# Fitting a minibinder to a DeoR family transcriptional regulator

This site asks a binder to cover a nonpolar surface bordered by charged and polar groups. Leucine, phenylalanine and valine side chains sit among arginines, aspartates and a serine, so a partner must exclude water from the former without stranding the latter.

The target, a DeoR family transcriptional regulator from Pseudomonadota (possibly one domain of it): MTRRADRLFQIVQILRGRRLTTAALLAERLGVSERTVYRDIRDLSLSGVPVEGEAGSGYRLLAATICRR

The starting minibinder, 86 residues long: SEEDEQILMKGLALLNTFEVPSPRTLAENPPPPDELRRLLATARARAPEMERMAGAVSDPSVRSHLRSLKADFERHARTLERALAQ

Here is the predicted structure of the unmutated complex.
Amino acid sequence: MTRRADRLFQIVQILRGRRLTTAALLAERLGVSERTVYRDIRDLSLSGVPVEGEAGSGYRLLAATICRR
Amino acid sequence: SEEDEQILMKGLALLNTFEVPSPRTLAENPPPPDELRRLLATARARAPEMERMAGAVSDPSVRSHLRSLKADFERHARTLERALAQ
């Protein structure tokens, strides 16, 4: 049973909203530390999910892959 | 499980490099038919990949996430089919 899978899906859904989103906001919404968010983003990126950005300035999905709500 | 998690990440990665123009763009200034056919073939291929992945996971929540992604690609395929029919 993995709560991480739900968190990974939620991170992608938040980023699909086309807004630059900081690690701090993701951590707050998801109830985890920023360190956990950085690790999750790294793992998503390594798996091929098109996450762009930096810890301090925020993250988004690449514009070419952003799905409209 | 770690296996379910890895399957989900592979499913999420299939959002990579797939962009369908808005319905308005498709109606008013569509890409060439060959490009629409390529996009349609991609959407048609990815939807059953999501279903196969959903069938391989044991966690119902992860399965539901993968089926939500499948539905997204199915919707994209329907949009592209309509554009090609014009």

Every structure and binding effect described here was computed, not measured. In the starting model, binder helix 1 ran from target Arg4 across Phe9 and Val12 to the loop bearing Pro50, while binder helix 4 met target Asp6, Phe9 and Arg16. In each round, a script made replacements in the parent sequence, meaning the best design up to that point.

## Round 1: E5M/M9Y

In helix 1, binder Glu5 formed a salt bridge with target Arg4, and binder Met9 lay against target Leu8, Leu44 and Ser47. With methionine and tyrosine in their places, the design underperformed the parent sequence by a wide margin in silico.

Met5 touched target Met1, Arg4 and Ala5, and Tyr9 added a hydrogen bond to that arginine. However, the pose shifted: binder Glu2 took over the Arg4 salt bridge, and binder Asp72 lost its bridge to target Arg16. The new contacts apparently did not make up for the displacement.

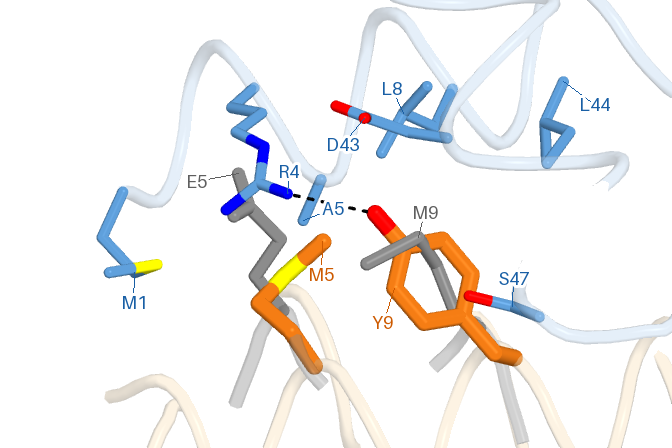
E5M/M9Y near target Arg4, Leu8, Leu44 and Ser47, with old side chains gray, new ones orange and target residues blue. These views use one predicted model apiece and draw its polar contacts as dashes; the discussion ignores those that don't recur across predictions.

## Round 2: L8I/L12F

Two helix 1 leucines shared target Phe9, with binder Leu8 also touching target Ala5 and binder Leu12 touching target Val12. Replacing them with isoleucine and phenylalanine gave a variant that underperformed in silico.

Phe12 reached further, to target Leu8 and Leu44, but Ile8 only grazed Ala5, and binder Leu69 left Phe9. Poorer coverage of that target ring may have outweighed the gains.

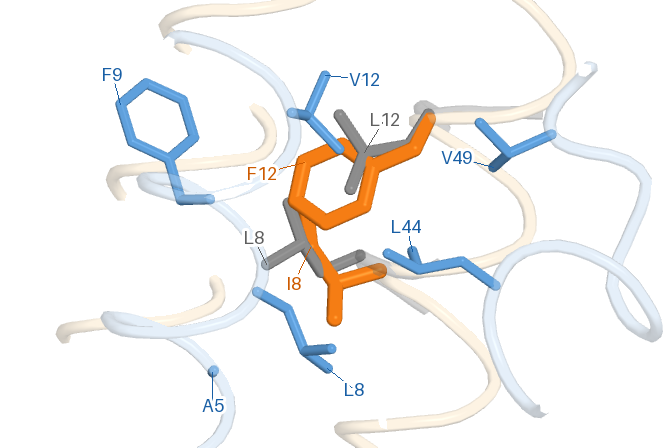
L8I/L12F beside target Ala5, Leu8, Phe9, Val12 and Leu44.

## Round 3: L8R/L15V

Arginine replaced binder Leu8 over target Ala5 and Phe9, and valine replaced binder Leu15, which only brushed target Val12. In silico, the pair underperformed badly.

No reliable pose emerged, leaving no contacts to interpret. Forcing a charge onto a nonpolar patch was a plausible cause, although the valine was not tested separately.

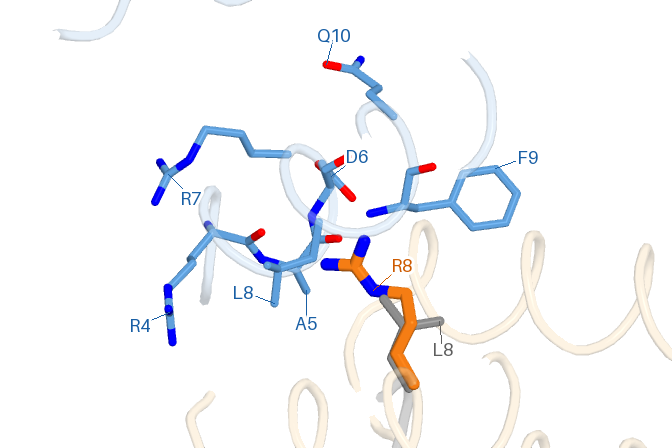
L8R laid onto the earlier design's pose, near target Ala5, Leu8 and Phe9.

## Round 4: S22P/P23A

Binder Ser22, in a loop, became proline, and Pro23, at the start of helix 2, became alanine. Neither original residue had a persistent target contact. This variant outperformed the parent sequence in silico, and both replacements were carried forward.

Pro22 rested on target Cys67, Ala23 made no lasting contact, and binder Thr17 gained target Pro50. Moving the proline may have favored a loop shape that seated the end of helix 1 better, but the credit belongs to the pair.

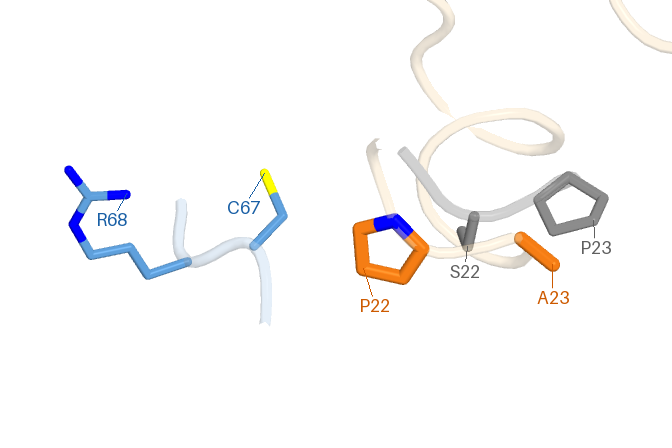
S22P/P23A with target Cys67 and Arg68.

## Round 5: L12I/P22T

Binder Leu12, on target Phe9 and Val12, became isoleucine, while the new Pro22, on target Cys67, became threonine. The result underperformed the updated parent sequence in silico.

Ile12 kept both partners and added target Val49, whereas Thr22 only skimmed target Cys67 and Arg68. Either a looser loop or a β-branched side chain in the helix could have been responsible.

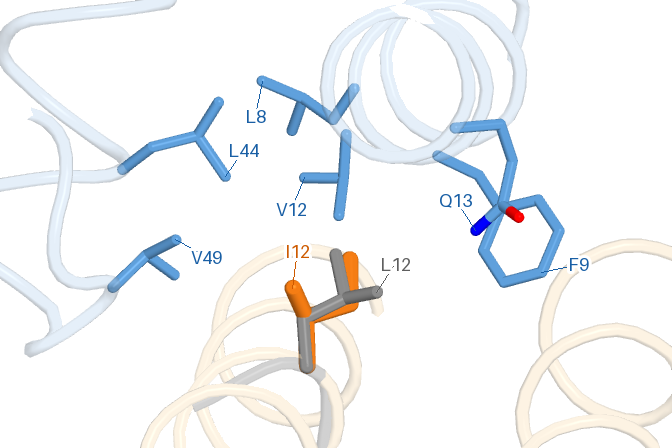
L12I among target Phe9, Val12 and Val49.

## Round 6: L12Q

Glutamine alone replaced binder Leu12 against target Phe9 and Val12. The design underperformed severely in silico.

Gln12 touched target Val12 and Val49 but lost Phe9. An amide is costly to strip of water when no hydrogen bond repays it, which probably made it a poor match for these hydrocarbon neighbors.

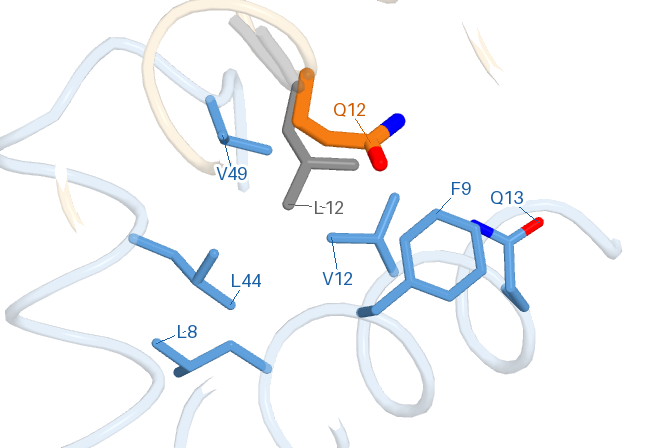
L12Q with target Phe9, Val12 and Val49.

## Round 7: M9E/L12I

Binder Met9, now nestled against target Leu8, Asp43, Leu44 and Ser47, became glutamate, and isoleucine again replaced binder Leu12 at target Phe9 and Val12. This combination greatly underperformed in silico.

Glu9 formed a salt bridge with target Arg4 and a hydrogen bond to Ser47, but gave up Asp43 and Leu44. Ile12 retained the leucine's partners, while binder Asn16 lost target Pro50. The milder setback with L12I in round 5 suggested, without proving, that exchanging methionine's packing for a charge was expensive.

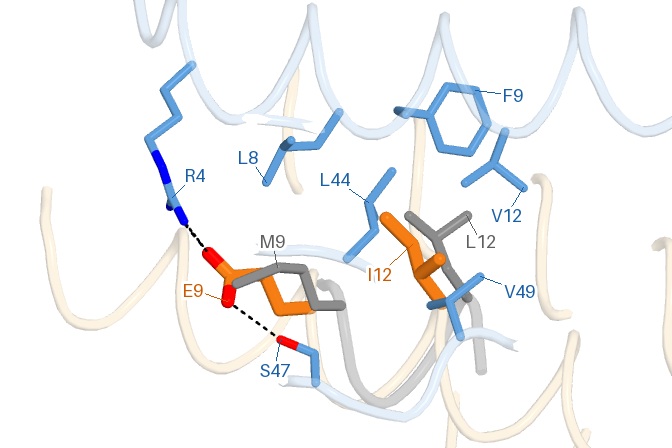
M9E/L12I against target Arg4, Leu8, Phe9, Val12 and Ser47.

## Round 8: L8K/L15F

Lysine took the place of binder Leu8 on target Ala5 and Phe9, and phenylalanine that of binder Leu15, then at the fringe of target Arg16. The variant underperformed heavily in silico.

The binder could not be placed with confidence. As with arginine, a positive charge at position 8 was the natural suspect, though both rounds also altered position 15.

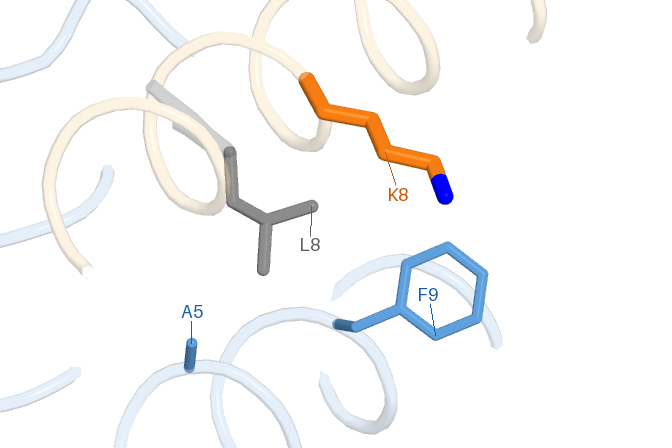
L8K with target Ala5 and Phe9.

## Round 9: E5A/L8M

Alanine replaced binder Glu5, which paired with target Arg4 and touched Ala5, and methionine replaced binder Leu8 over target Ala5 and Phe9. Together they underperformed in silico.

The new alanine kept both neighbors but could form no salt bridge, and Met8 held only Phe9. The pose moved, with binder Glu2 again pairing with Arg4. Both removals of Glu5 thus coincided with a shift, hinting that it helped position helix 1.

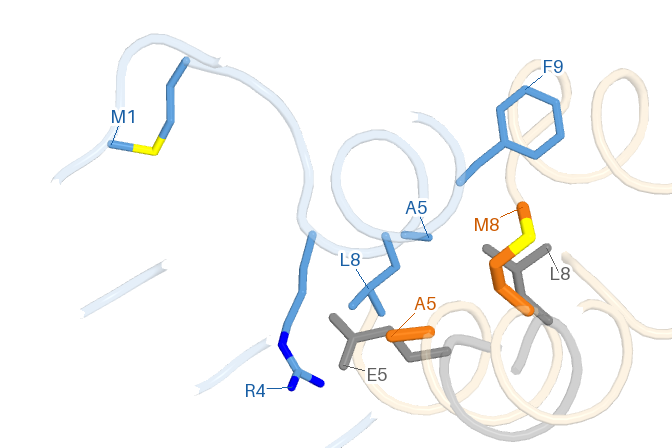
E5A/L8M near target Arg4, Ala5 and Phe9.

## Round 10: S1W/D72L

The binder's terminal Ser1, which had no stable contact, became tryptophan, and Asp72 in helix 4, salt-bridged to target Arg16, became leucine. In silico, this design fell far short, underperforming the parent sequence.

Trp1 scarcely reached target Met1, and Leu72 only brushed Arg16. Depriving that arginine of its counter-charge seemed the likelier cause, but the two effects were not separated.

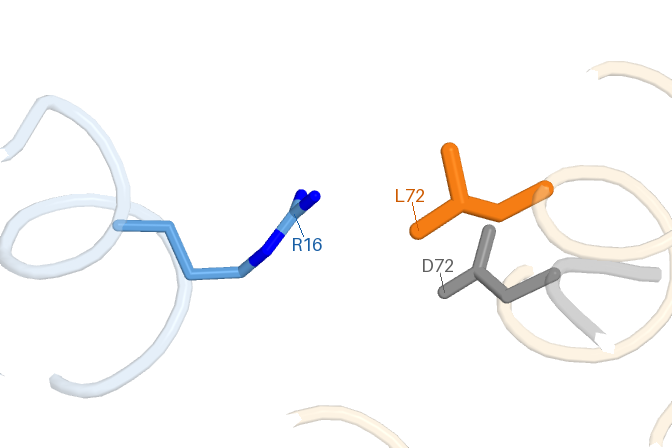
D72L opposite target Arg16.

## Round 11: L8F/A13L

Both replacements added bulk to helix 1: phenylalanine for binder Leu8 at target Ala5 and Phe9, and leucine for binder Ala13 against the target loop residues Gly48 and Val49. The pair underperformed drastically in silico.

There was no trustworthy pose to inspect. Crowding at either position was plausible, since an alanine lying against a glycine usually leaves little spare room.

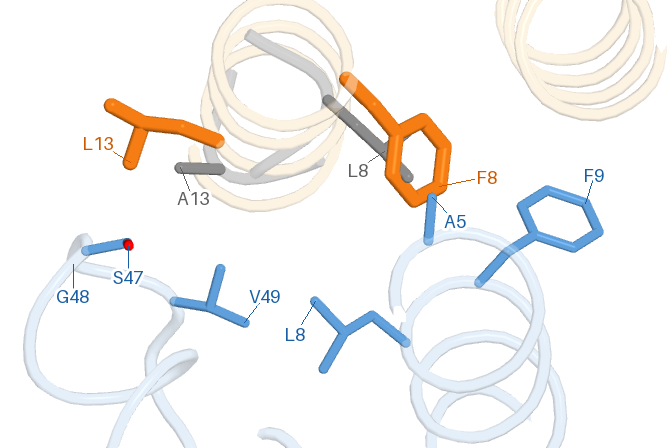
L8F/A13L with target Ala5, Phe9, Gly48 and Val49.

## Round 12: H65S

In helix 4, binder His65 hydrogen-bonded to target Asp6 and leaned on Phe9. With serine there, the design underperformed in silico.

Ser65 still touched Phe9, but the hydrogen bond disappeared. Serine was presumably too short to span the gap that the imidazole had bridged.

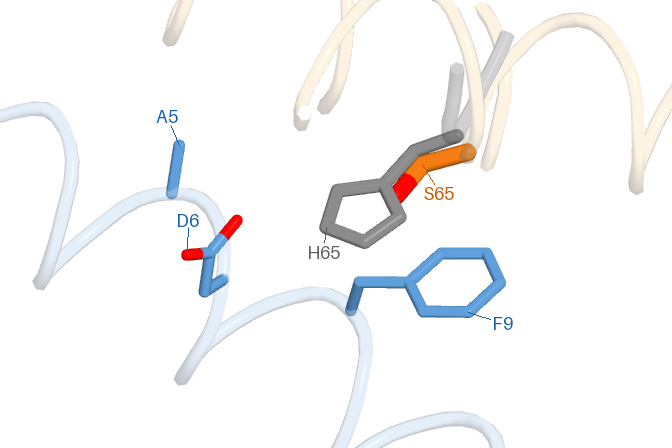
H65S beside target Ala5, Asp6 and Phe9.

## Round 13: L8W

Binder Leu8, on target Ala5 and Phe9, was changed by itself to tryptophan. The variant underperformed by a large margin in silico.

Trp8 kept both partners, added target Leu8 and hydrogen-bonded to the Ala5 backbone. Elsewhere, despite some gains, binder Glu5 lost target Ala5, binder Met9 lost target Ser47, and binder Leu12 lost target Val12. The large indole seemed to make its contacts at the expense of its neighbors' fit.

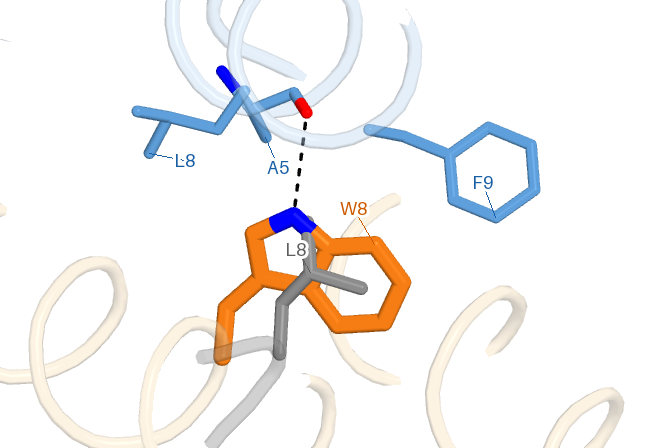
L8W against target Ala5, Leu8 and Phe9.

## Round 14: D59N/V62I

Asparagine replaced binder Asp59, a loop residue hydrogen-bonded to target Thr2, and isoleucine replaced binder Val62, which grazed target Ala5 from helix 4. These replacements underperformed sharply in silico.

Asn59 preserved the hydrogen bond and Ile62 settled onto Ala5, while binder Glu5 and Thr17 lost target Ala5 and Pro50, respectively. Such modest changes did not explain the size of the drop.

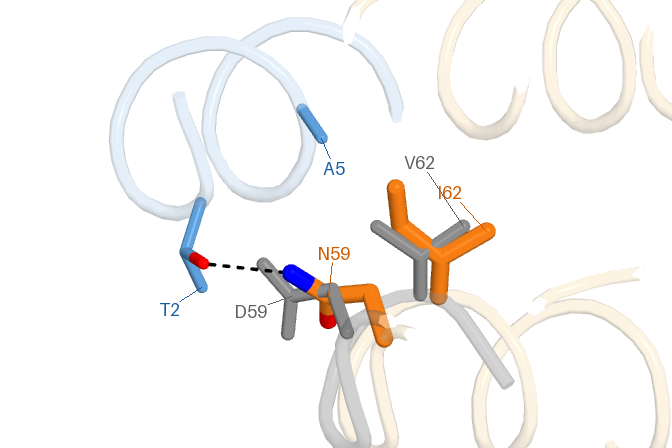
D59N/V62I near target Thr2 and Ala5.

## Round 15: N16L/S61T

Binder Asn16, resting on target Pro50, became leucine, and binder Ser61, hydrogen-bonded to target Asp6, became threonine. The variant roughly matched the parent sequence in silico and was not kept.

Leu16 spread across target Val12, Arg16, Pro50 and Leu61, while Thr61 lost the hydrogen bond. A gain on helix 1 may have offset a loss on helix 4, or neither may have mattered much.

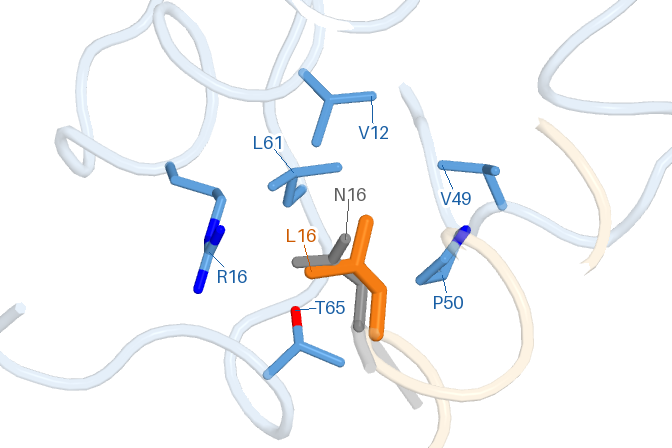
N16L among target Val12, Arg16, Pro50 and Leu61.

## Round 16: E19T

Binder Glu19, in the loop after helix 1, made only glancing contact with target Ala64. Threonine in its place underperformed in silico.

Thr19 lay against Ala64 and hydrogen-bonded to its backbone, but binder Ala13 lost target Val49 and binder Thr17 lost target Pro50. Drawing the loop in may have unseated the adjoining helix.

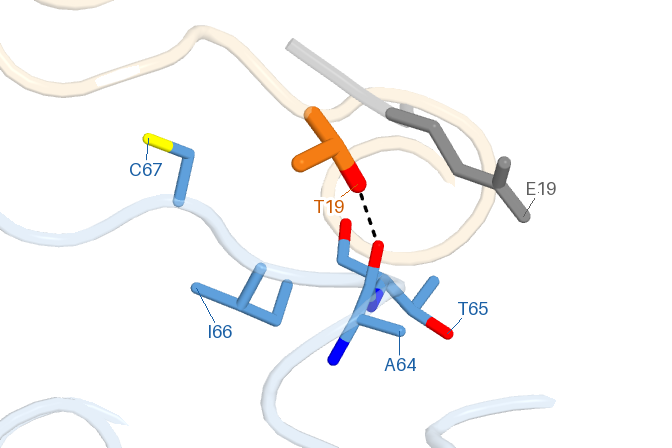
E19T alongside target Ala64, Thr65, Ile66 and Cys67.

## Round 17: L12M

Methionine alone replaced binder Leu12 at target Phe9 and Val12. In silico it outperformed the parent sequence, and it was carried forward.

Met12 kept both contacts and added target Leu8. Its unbranched, flexible, nonpolar chain probably followed this surface more closely than leucine did. Reaching target Leu8 was no guarantee in itself, since position 12 had also done so in rounds 2, 9 and 13.

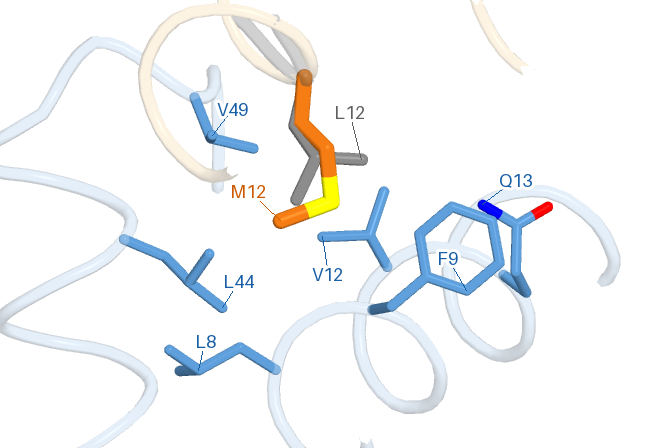
L12M among target Leu8, Phe9 and Val12.

## Round 18: E35Y

Binder Glu35, in helix 3 and without any consistent target contact, became tyrosine. This design greatly underperformed the new parent sequence in silico.

Tyr35 just reached target Ile66, and the pose shifted. Binder Leu15 and Leu69 gained target Arg16 and Phe9, while binder Met9 and Thr17 lost target Asp43 and Pro50. These exchanges offered no clear explanation, though an effect on the binder's own fold was possible.

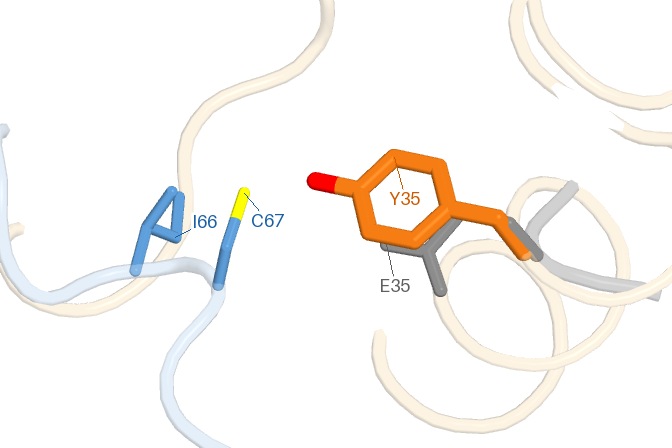
E35Y near target Ile66 and Cys67, with the old binder laid onto the new pose.

## The resulting design: L12M/S22P/P23A

The best design combined the replacements from rounds 4 and 17. It far outperformed the starting design in silico, and its interface was predicted with confidence.

Its sequence: SEEDEQILMKGMALLNTFEVPPARTLAENPPPPDELRRLLATARARAPEMERMAGAVSDPSVRSHLRSLKADFERHARTLERALAQ

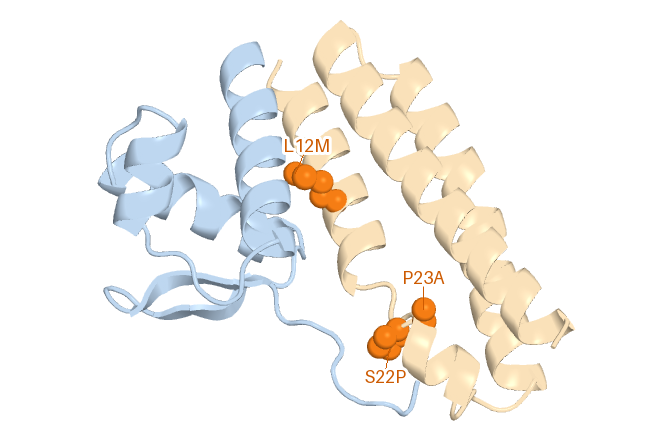
The whole final complex, with the target pale blue, the binder pale orange and the L12M/S22P/P23A side chains as orange spheres.

## What this target wants from a binder

The predictions favored a nonpolar face of moderate bulk on binder helix 1. Leucine at position 8 covered target Ala5 and Phe9, methionine at 9 lay between target Leu8 and Leu44, methionine at 12 spanned target Leu8, Phe9 and Val12, and alanine at 13 fitted against target Gly48 and Val49. Every variant that altered position 8 underperformed, although only tryptophan was tested alone.

Around that core, the models favored complementary polar groups: binder Glu5 and Asp72 for target Arg4 and Arg16, and binder His65, with less evidence for Ser61, for target Asp6. They also preferred binder Pro22 and Ala23 together, perhaps for loop shape, since the contact with target Cys67 was not among those of the final interface.

The predictions argued against charged or polar side chains in the core, large rings at position 8, and removing the partners of the target's arginines. Even peripheral binder residues such as Glu19 and Glu35 were sensitive to change. Above all, they favored extending the existing fit over adding contacts that displaced it.